Side-chain swaps in a minibinder directed at PTS sugar transporter subunit IIB

The target is PTS sugar transporter subunit IIB from the Terrabacteria group, or possibly one domain of it.

Target sequence: MITGAKEDARVRSQSKAPGRQAFSKEGGGIIKRIIVACGTAIATSTHVASKIKKALEDRNLKVPILQCRVSEIEGLARDSDMVVATTQVPSTVRAKVVSGLPILLGRGDKEVIEEIIRFVLEK

Starting binder sequence: GPNENIKAQARRKVKVFVDVFTNGSEEQQRIAQEPLLDYVHETRKQSPKLHRKVRKRMLEMAKKPSTKKIFIRAFNA

However plausible they appear, all structures and binding effects described here are computed, and none has been measured.

(1) The starting binder is the first template, the design on which swaps are made and against which they are judged. In Gln9Glu/Gly24Phe, the original Gln9 of helix 1 hydrogen-bonds to target Gln88 and the Val89 backbone and rests against both residues and Val97; Gly24, in a loop, only grazes target Arg107. Carrying these swaps, the binder is probably a much weaker binder than the template. No reliable pose emerges. Glutamate lacks the amide donor that a backbone carbonyl needs, and phenylalanine may constrain the loop, so either could be responsible.

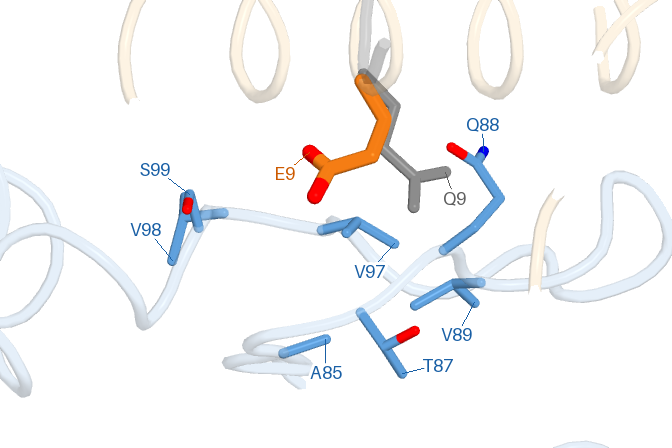
Gln9Glu laid onto the template pose near target Gln88, Val89 and Val97, with the old side chain gray, the new one orange and target residues blue. The close-ups each come from a single predicted structure, whose polar contacts are dashed; the text follows the consensus of the predictions, so the two can differ.

(2) Asp19Gln/Gln28Asn alters two partners of target Arg107. Asp19, in helix 1, forms a salt bridge with it, while Gln28, in helix 2, hydrogen-bonds to it and to the target Leu105 backbone. The variant's predicted binding underperforms the template. Its placement is uncertain, but the lost charge, the shorter amide or both could loosen the hold on Arg107.

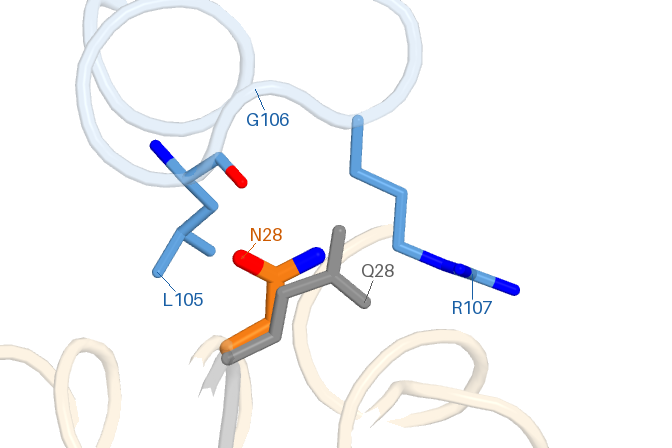
Gln28Asn laid onto the template pose beside target Leu105, Gly106 and Arg107.

(3) In Ala10Val/Glu42Asp, both original residues lie at the margin of contact: Ala10 in helix 1 brushes target Gln88, and Glu42 in helix 2 brushes target Val70, Thr87 and Gln88. With the template as the baseline, the pair sharply lowers predicted affinity. The variant has no dependable pose, and such light original contacts do not explain so large an effect.

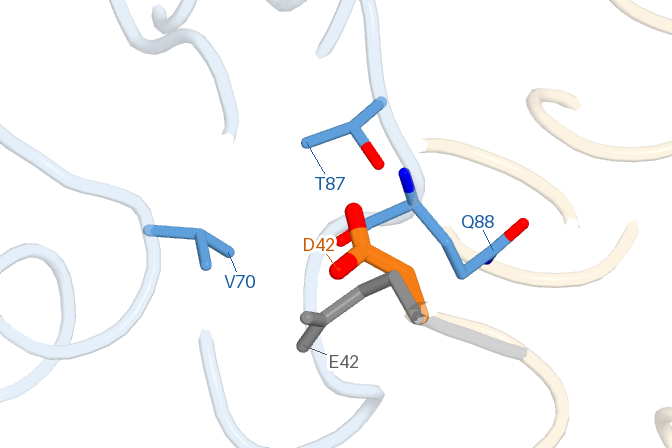
Glu42Asp laid onto the template pose near target Val70, Thr87 and Gln88.

(4) Asp38Glu lengthens a helix 2 residue that lies against target Gly39 and hydrogen-bonds to the Thr40 backbone. The swap is predicted to weaken binding greatly. No convincing complex is obtained. Since the charge is unchanged, the extra methylene probably carries the carboxylate past the position where it can meet this target loop.

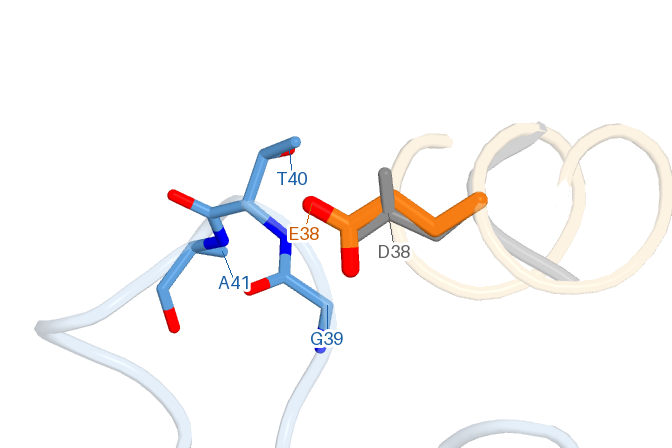
Asp38Glu laid onto the template pose beside target Gly39, Thr40 and Ala41.

(5) Val20Asp replaces a helix 1 residue that sits against target Leu105 and Arg107. Carrying it, the binder is expected to be impaired in binding relative to the template. The binder adopts a different pose, in which Asp20 forms a salt bridge with target Arg59. A carboxylate is probably poorly suited to covering Leu105, even with an arginine nearby.

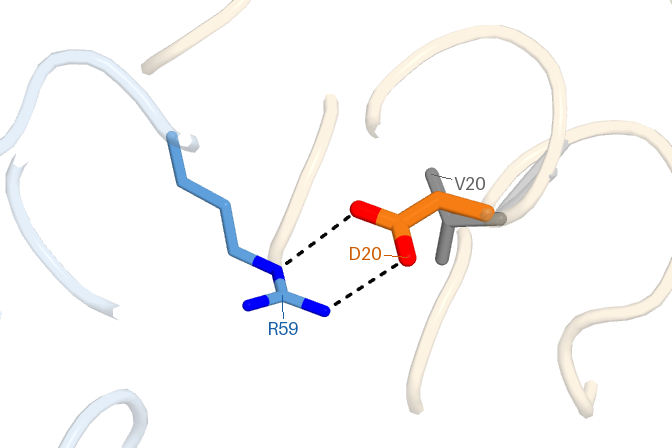
Val20Asp with target Arg59, showing the template binder laid onto the variant's pose.

(6) Ile6Ala trims a helix 1 side chain that leans on target Ser91. With this swap, the binder is probably a stronger binder than the template. Ala6 makes only glancing contact with target Gln88 and Ser91. Removing a branched hydrophobic group may let the helix settle more comfortably against this polar loop. The variant becomes the template.

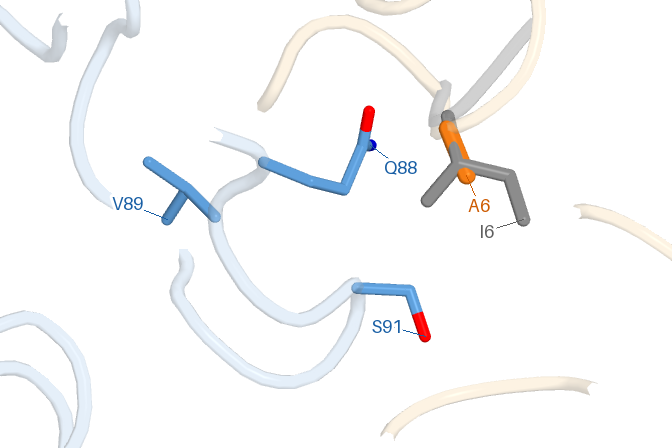
Ile6Ala beside target Gln88, Val89 and Ser91.

(7) Ala10Ile/Leu50Met changes two neighbours of target Gln88, which Ala10 touches lightly and Leu50 contacts from helix 3. In prediction, the variant's binding falls far short of the template's. No pose can be assigned with confidence. This second enlargement of position 10 suggests crowding, although Met50 may contribute.

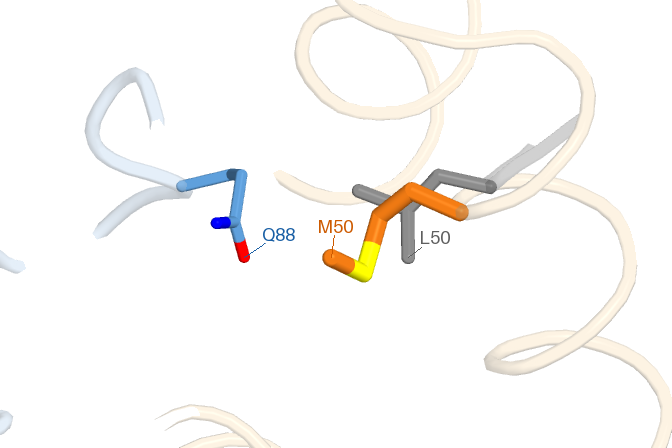
Leu50Met beside target Gln88.

(8) In Val16Leu/Glu42Ser, the original Val16 of helix 1 covers target Leu101 and Pro102, and Glu42 now rests on target Val70 and Gln88. Measured against the template in the computation, the pair greatly lowers predicted affinity. Leu16 additionally reaches target Leu105 and binder Pro35 gains target Leu101, but Ser42 keeps only Gln88. Binder Gln9 also loses its packing on target Gln88 and Val89 and its bond to the Val89 backbone. One or both swaps may shift helix 1, at a cost that added hydrophobic contact does not repay.

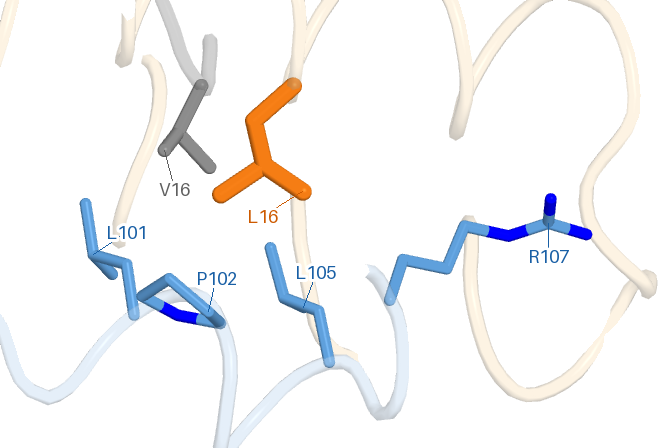
Val16Leu among target Leu101, Pro102, Leu105 and Arg107.

(9) Asn5Arg/Tyr39Trp combines a helix 1 position with no persistent target contact and a helix 2 aromatic that lies on target Thr87 and Gln88, hydrogen-bonding to the latter. The pair is predicted to improve binding. Arg5 reaches the backbone of target Ser91 and Val93, and Trp39 preserves the tyrosine's contacts, while binder Thr43 and Leu50 no longer pack against target Gln88. The new hydrogen bonds, the broader ring or both may account for the gain. Both swaps enter the template.

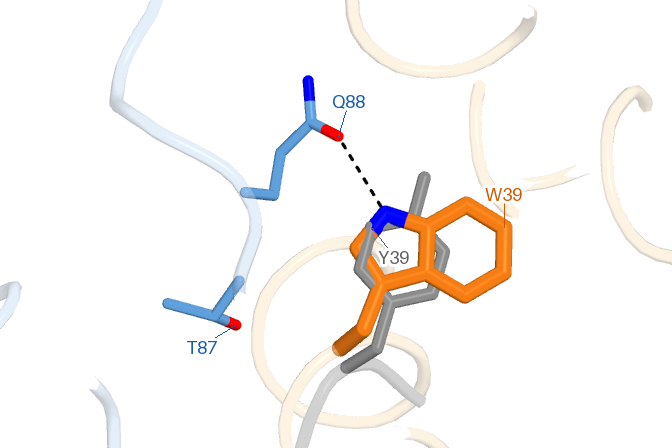
Tyr39Trp against target Thr87 and Gln88.

(10) Arg5Glu/Ala32Val replaces the arginine bonded to the target Ser91 and Val93 backbone, together with a helix 2 alanine that meets target Leu105. Carrying both, the binder is predicted to be impaired in binding compared with the template. Glu5, unable to donate to carbonyls, finds no lasting partner. Val32 still meets Leu105, but binder Gln28 trades its backbone bond to that residue for packing, and binder Val16 and Val20 lose target Pro102 and Arg107, respectively. Either site could explain the decline.

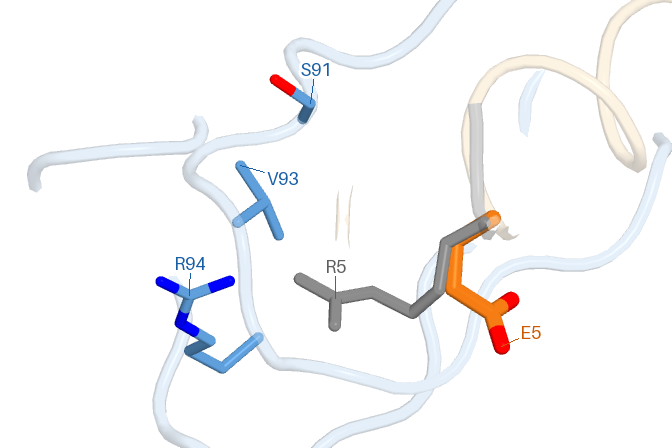
Arg5Glu near target Ser91, Val93 and Arg94.

(11) In Phe17Tyr/Glu42Leu, the original Phe17 of helix 1 contacts target Leu101, and Glu42 contacts target Val70 and Gln88. With these swaps, the binder is probably a far weaker binder than the template. Tyr17 stays on Leu101, although binder Lys13 loses it, and Leu42 exchanges Gln88 for target Thr87. A hydroxyl may be unwelcome beside Leu101, or leucine beside the polar loop. Three replacements of Glu42 now coincide with large predicted losses, but each has a companion swap.

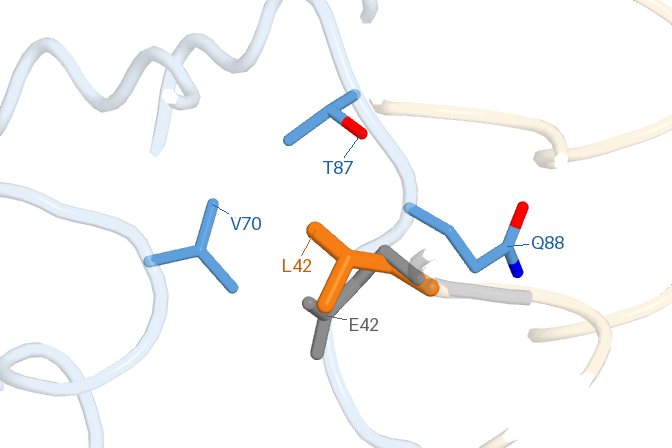
Glu42Leu near target Val70, Thr87 and Gln88.

(12) Ala32Met enlarges the small helix 2 residue facing target Leu105. The variant's computed binding underperforms the template. Met32 spans target Leu101, Leu104 and Leu105, yet binder Ile31 loses Leu105. As with Val32, binder Gln28 gives up its bond to the Leu105 backbone for packing, and binder Val20 leaves target Arg107. The recurring pattern suggests that bulk at position 32 displaces useful neighbouring contacts.

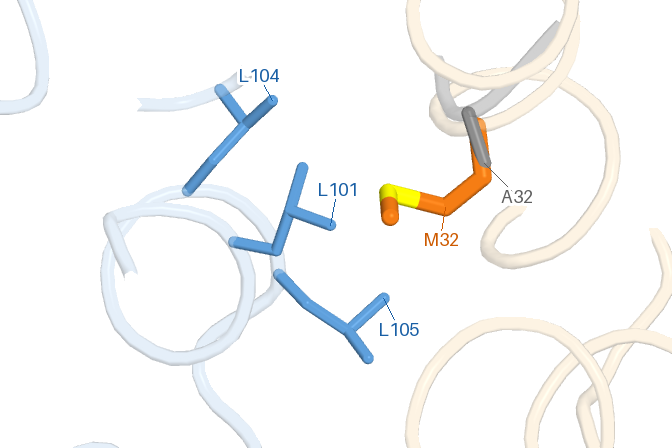
Ala32Met against target Leu101, Leu104 and Leu105.

(13) Arg5Lys/Glu34Ala replaces the backbone-binding arginine and a helix 2 glutamate that hydrogen-bonds to target Thr40 and touches Ala41. With the template as the baseline, the pair keeps predicted affinity about level. Lys5 bonds to the backbone of target Val93, Arg94 and Ala95, while Ala34 makes no sustained contact. Unless the two effects cancel, either long cationic donor serves at position 5 and Glu34 is dispensable. The template is unchanged.

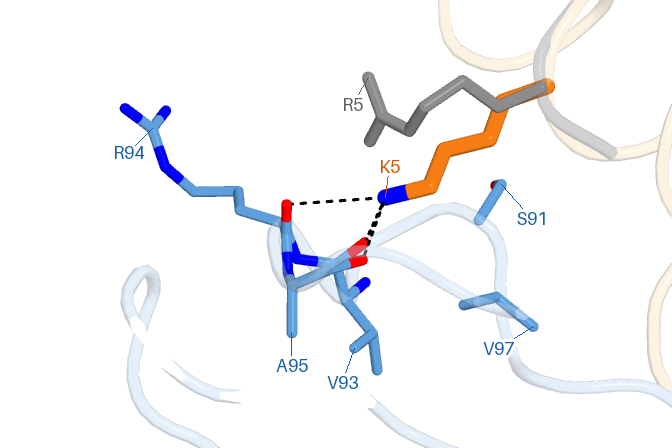
Arg5Lys near target Ser91, Val93, Arg94 and Ala95.

(14) Phe17Val removes the aromatic ring that rests on target Leu101. The swap has essentially no predicted effect on binding. Val17 scarcely reaches Leu101, while binder Pro35 gains contact with target Leu104. The ring appears to contribute little, or its loss is offset nearby. The template keeps Phe17.

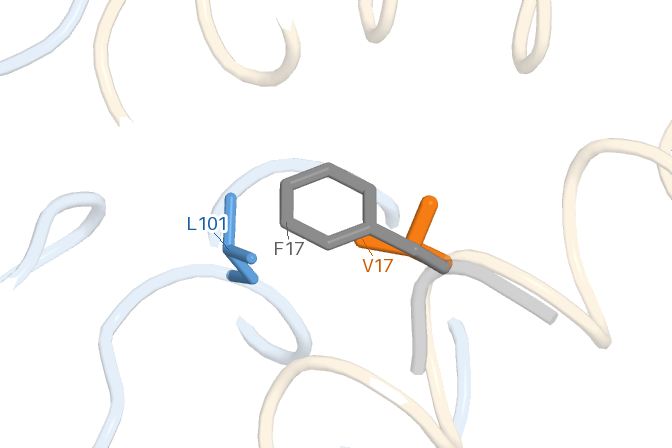
Phe17Val beside target Leu101.

(15) Ala10Val, now made alone, enlarges the alanine that skims target Gln88. Carrying it, the binder is expected to be impaired in binding relative to the template. Val10 makes no fuller contact, and the hydrogen bond from the binder's Ala6 backbone to Gln88 disappears. A branched side chain probably hinders close approach here, which also fits variants 3 and 7.

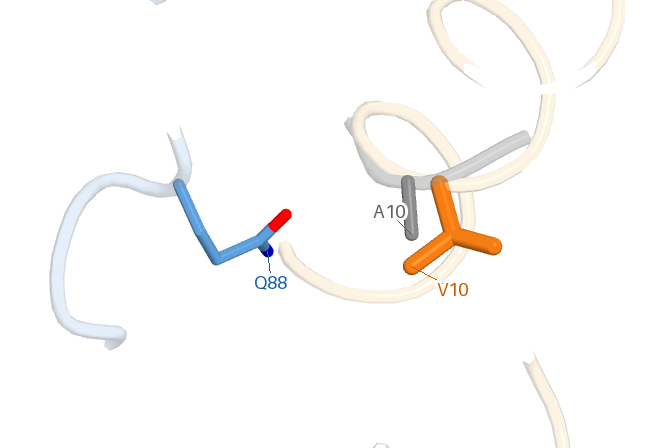
Ala10Val beside target Gln88.

(16) Lys13Asn shortens a helix 1 residue that lies along target Thr86, Thr87 and Leu101 and hydrogen-bonds to the Thr87 backbone. With this swap, the binder is probably a much stronger binder than the template. Asn13 keeps Leu101 and instead hydrogen-bonds to Ser99 on a target strand, while binder Pro35 gains target Leu104. A compact neutral amide may fit this partly hydrophobic site at less cost than a long charged chain. The swap is retained.

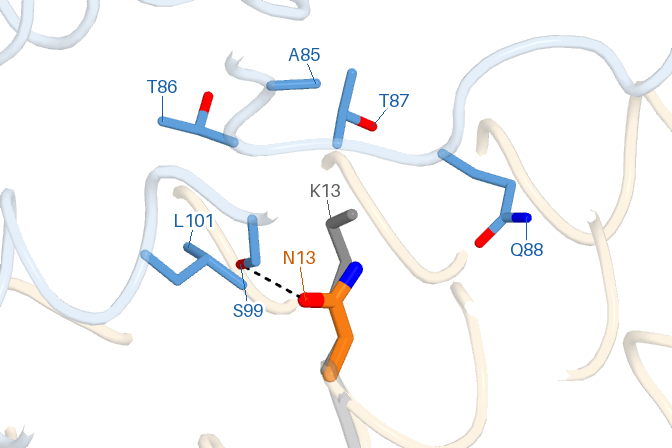
Lys13Asn among target Thr86, Thr87, Ser99 and Leu101.

The best design overall is variant 16, carrying Asn5Arg/Ile6Ala/Lys13Asn/Tyr39Trp. Its interface is modelled with confidence, and its predicted binding far exceeds that of the starting binder.

Final binder sequence: GPNERAKAQARRNVKVFVDVFTNGSEEQQRIAQEPLLDWVHETRKQSPKLHRKVRKRMLEMAKKPSTKKIFIRAFNA

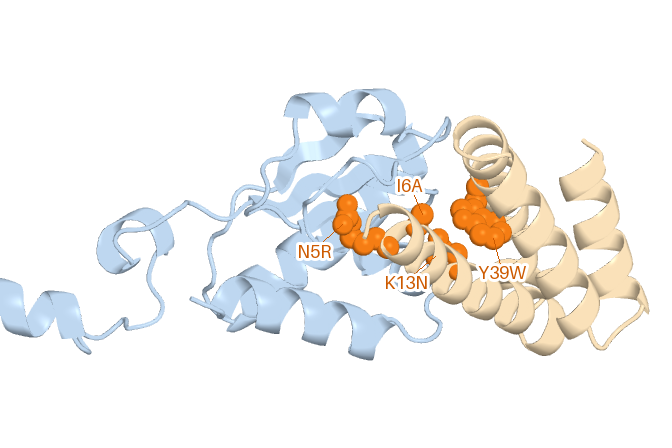
The whole final complex, with the target pale blue, the binder pale orange and side chains that differ from the start shown as orange spheres.

Along the target loop from Thr87 to Val93, the predictions favor close approach and well-placed hydrogen bonds. Binder positions 6 and 10 do best as alanine, and position 5 appears to suit arginine or lysine. Gln9, Trp39, Glu42 and Gln46 surround target Gln88 in the final model, although none is tested alone. The clearest predicted gain comes from a short neutral amide at binder position 13, facing target Ser99 and Leu101.

Over target Leu101, Pro102, Leu104 and Leu105, the predictions favor modest nonpolar side chains, supplied by binder Val16, Val20, Ile31, Ala32 and Pro35; position 17 accepts either phenylalanine or valine. Polar contacts border this patch: binder Asp19 and Gln28 hold target Arg107, binder Arg12 pairs with target Glu115, and binder Asp38 meets target Thr40. The predictions disfavor added bulk at positions 10 and 32, a negative charge at 20 and a longer acid at 38. Less conclusively, they also disfavor acids at 5 and 9, and replacing Asp19, Gln28 or Glu42.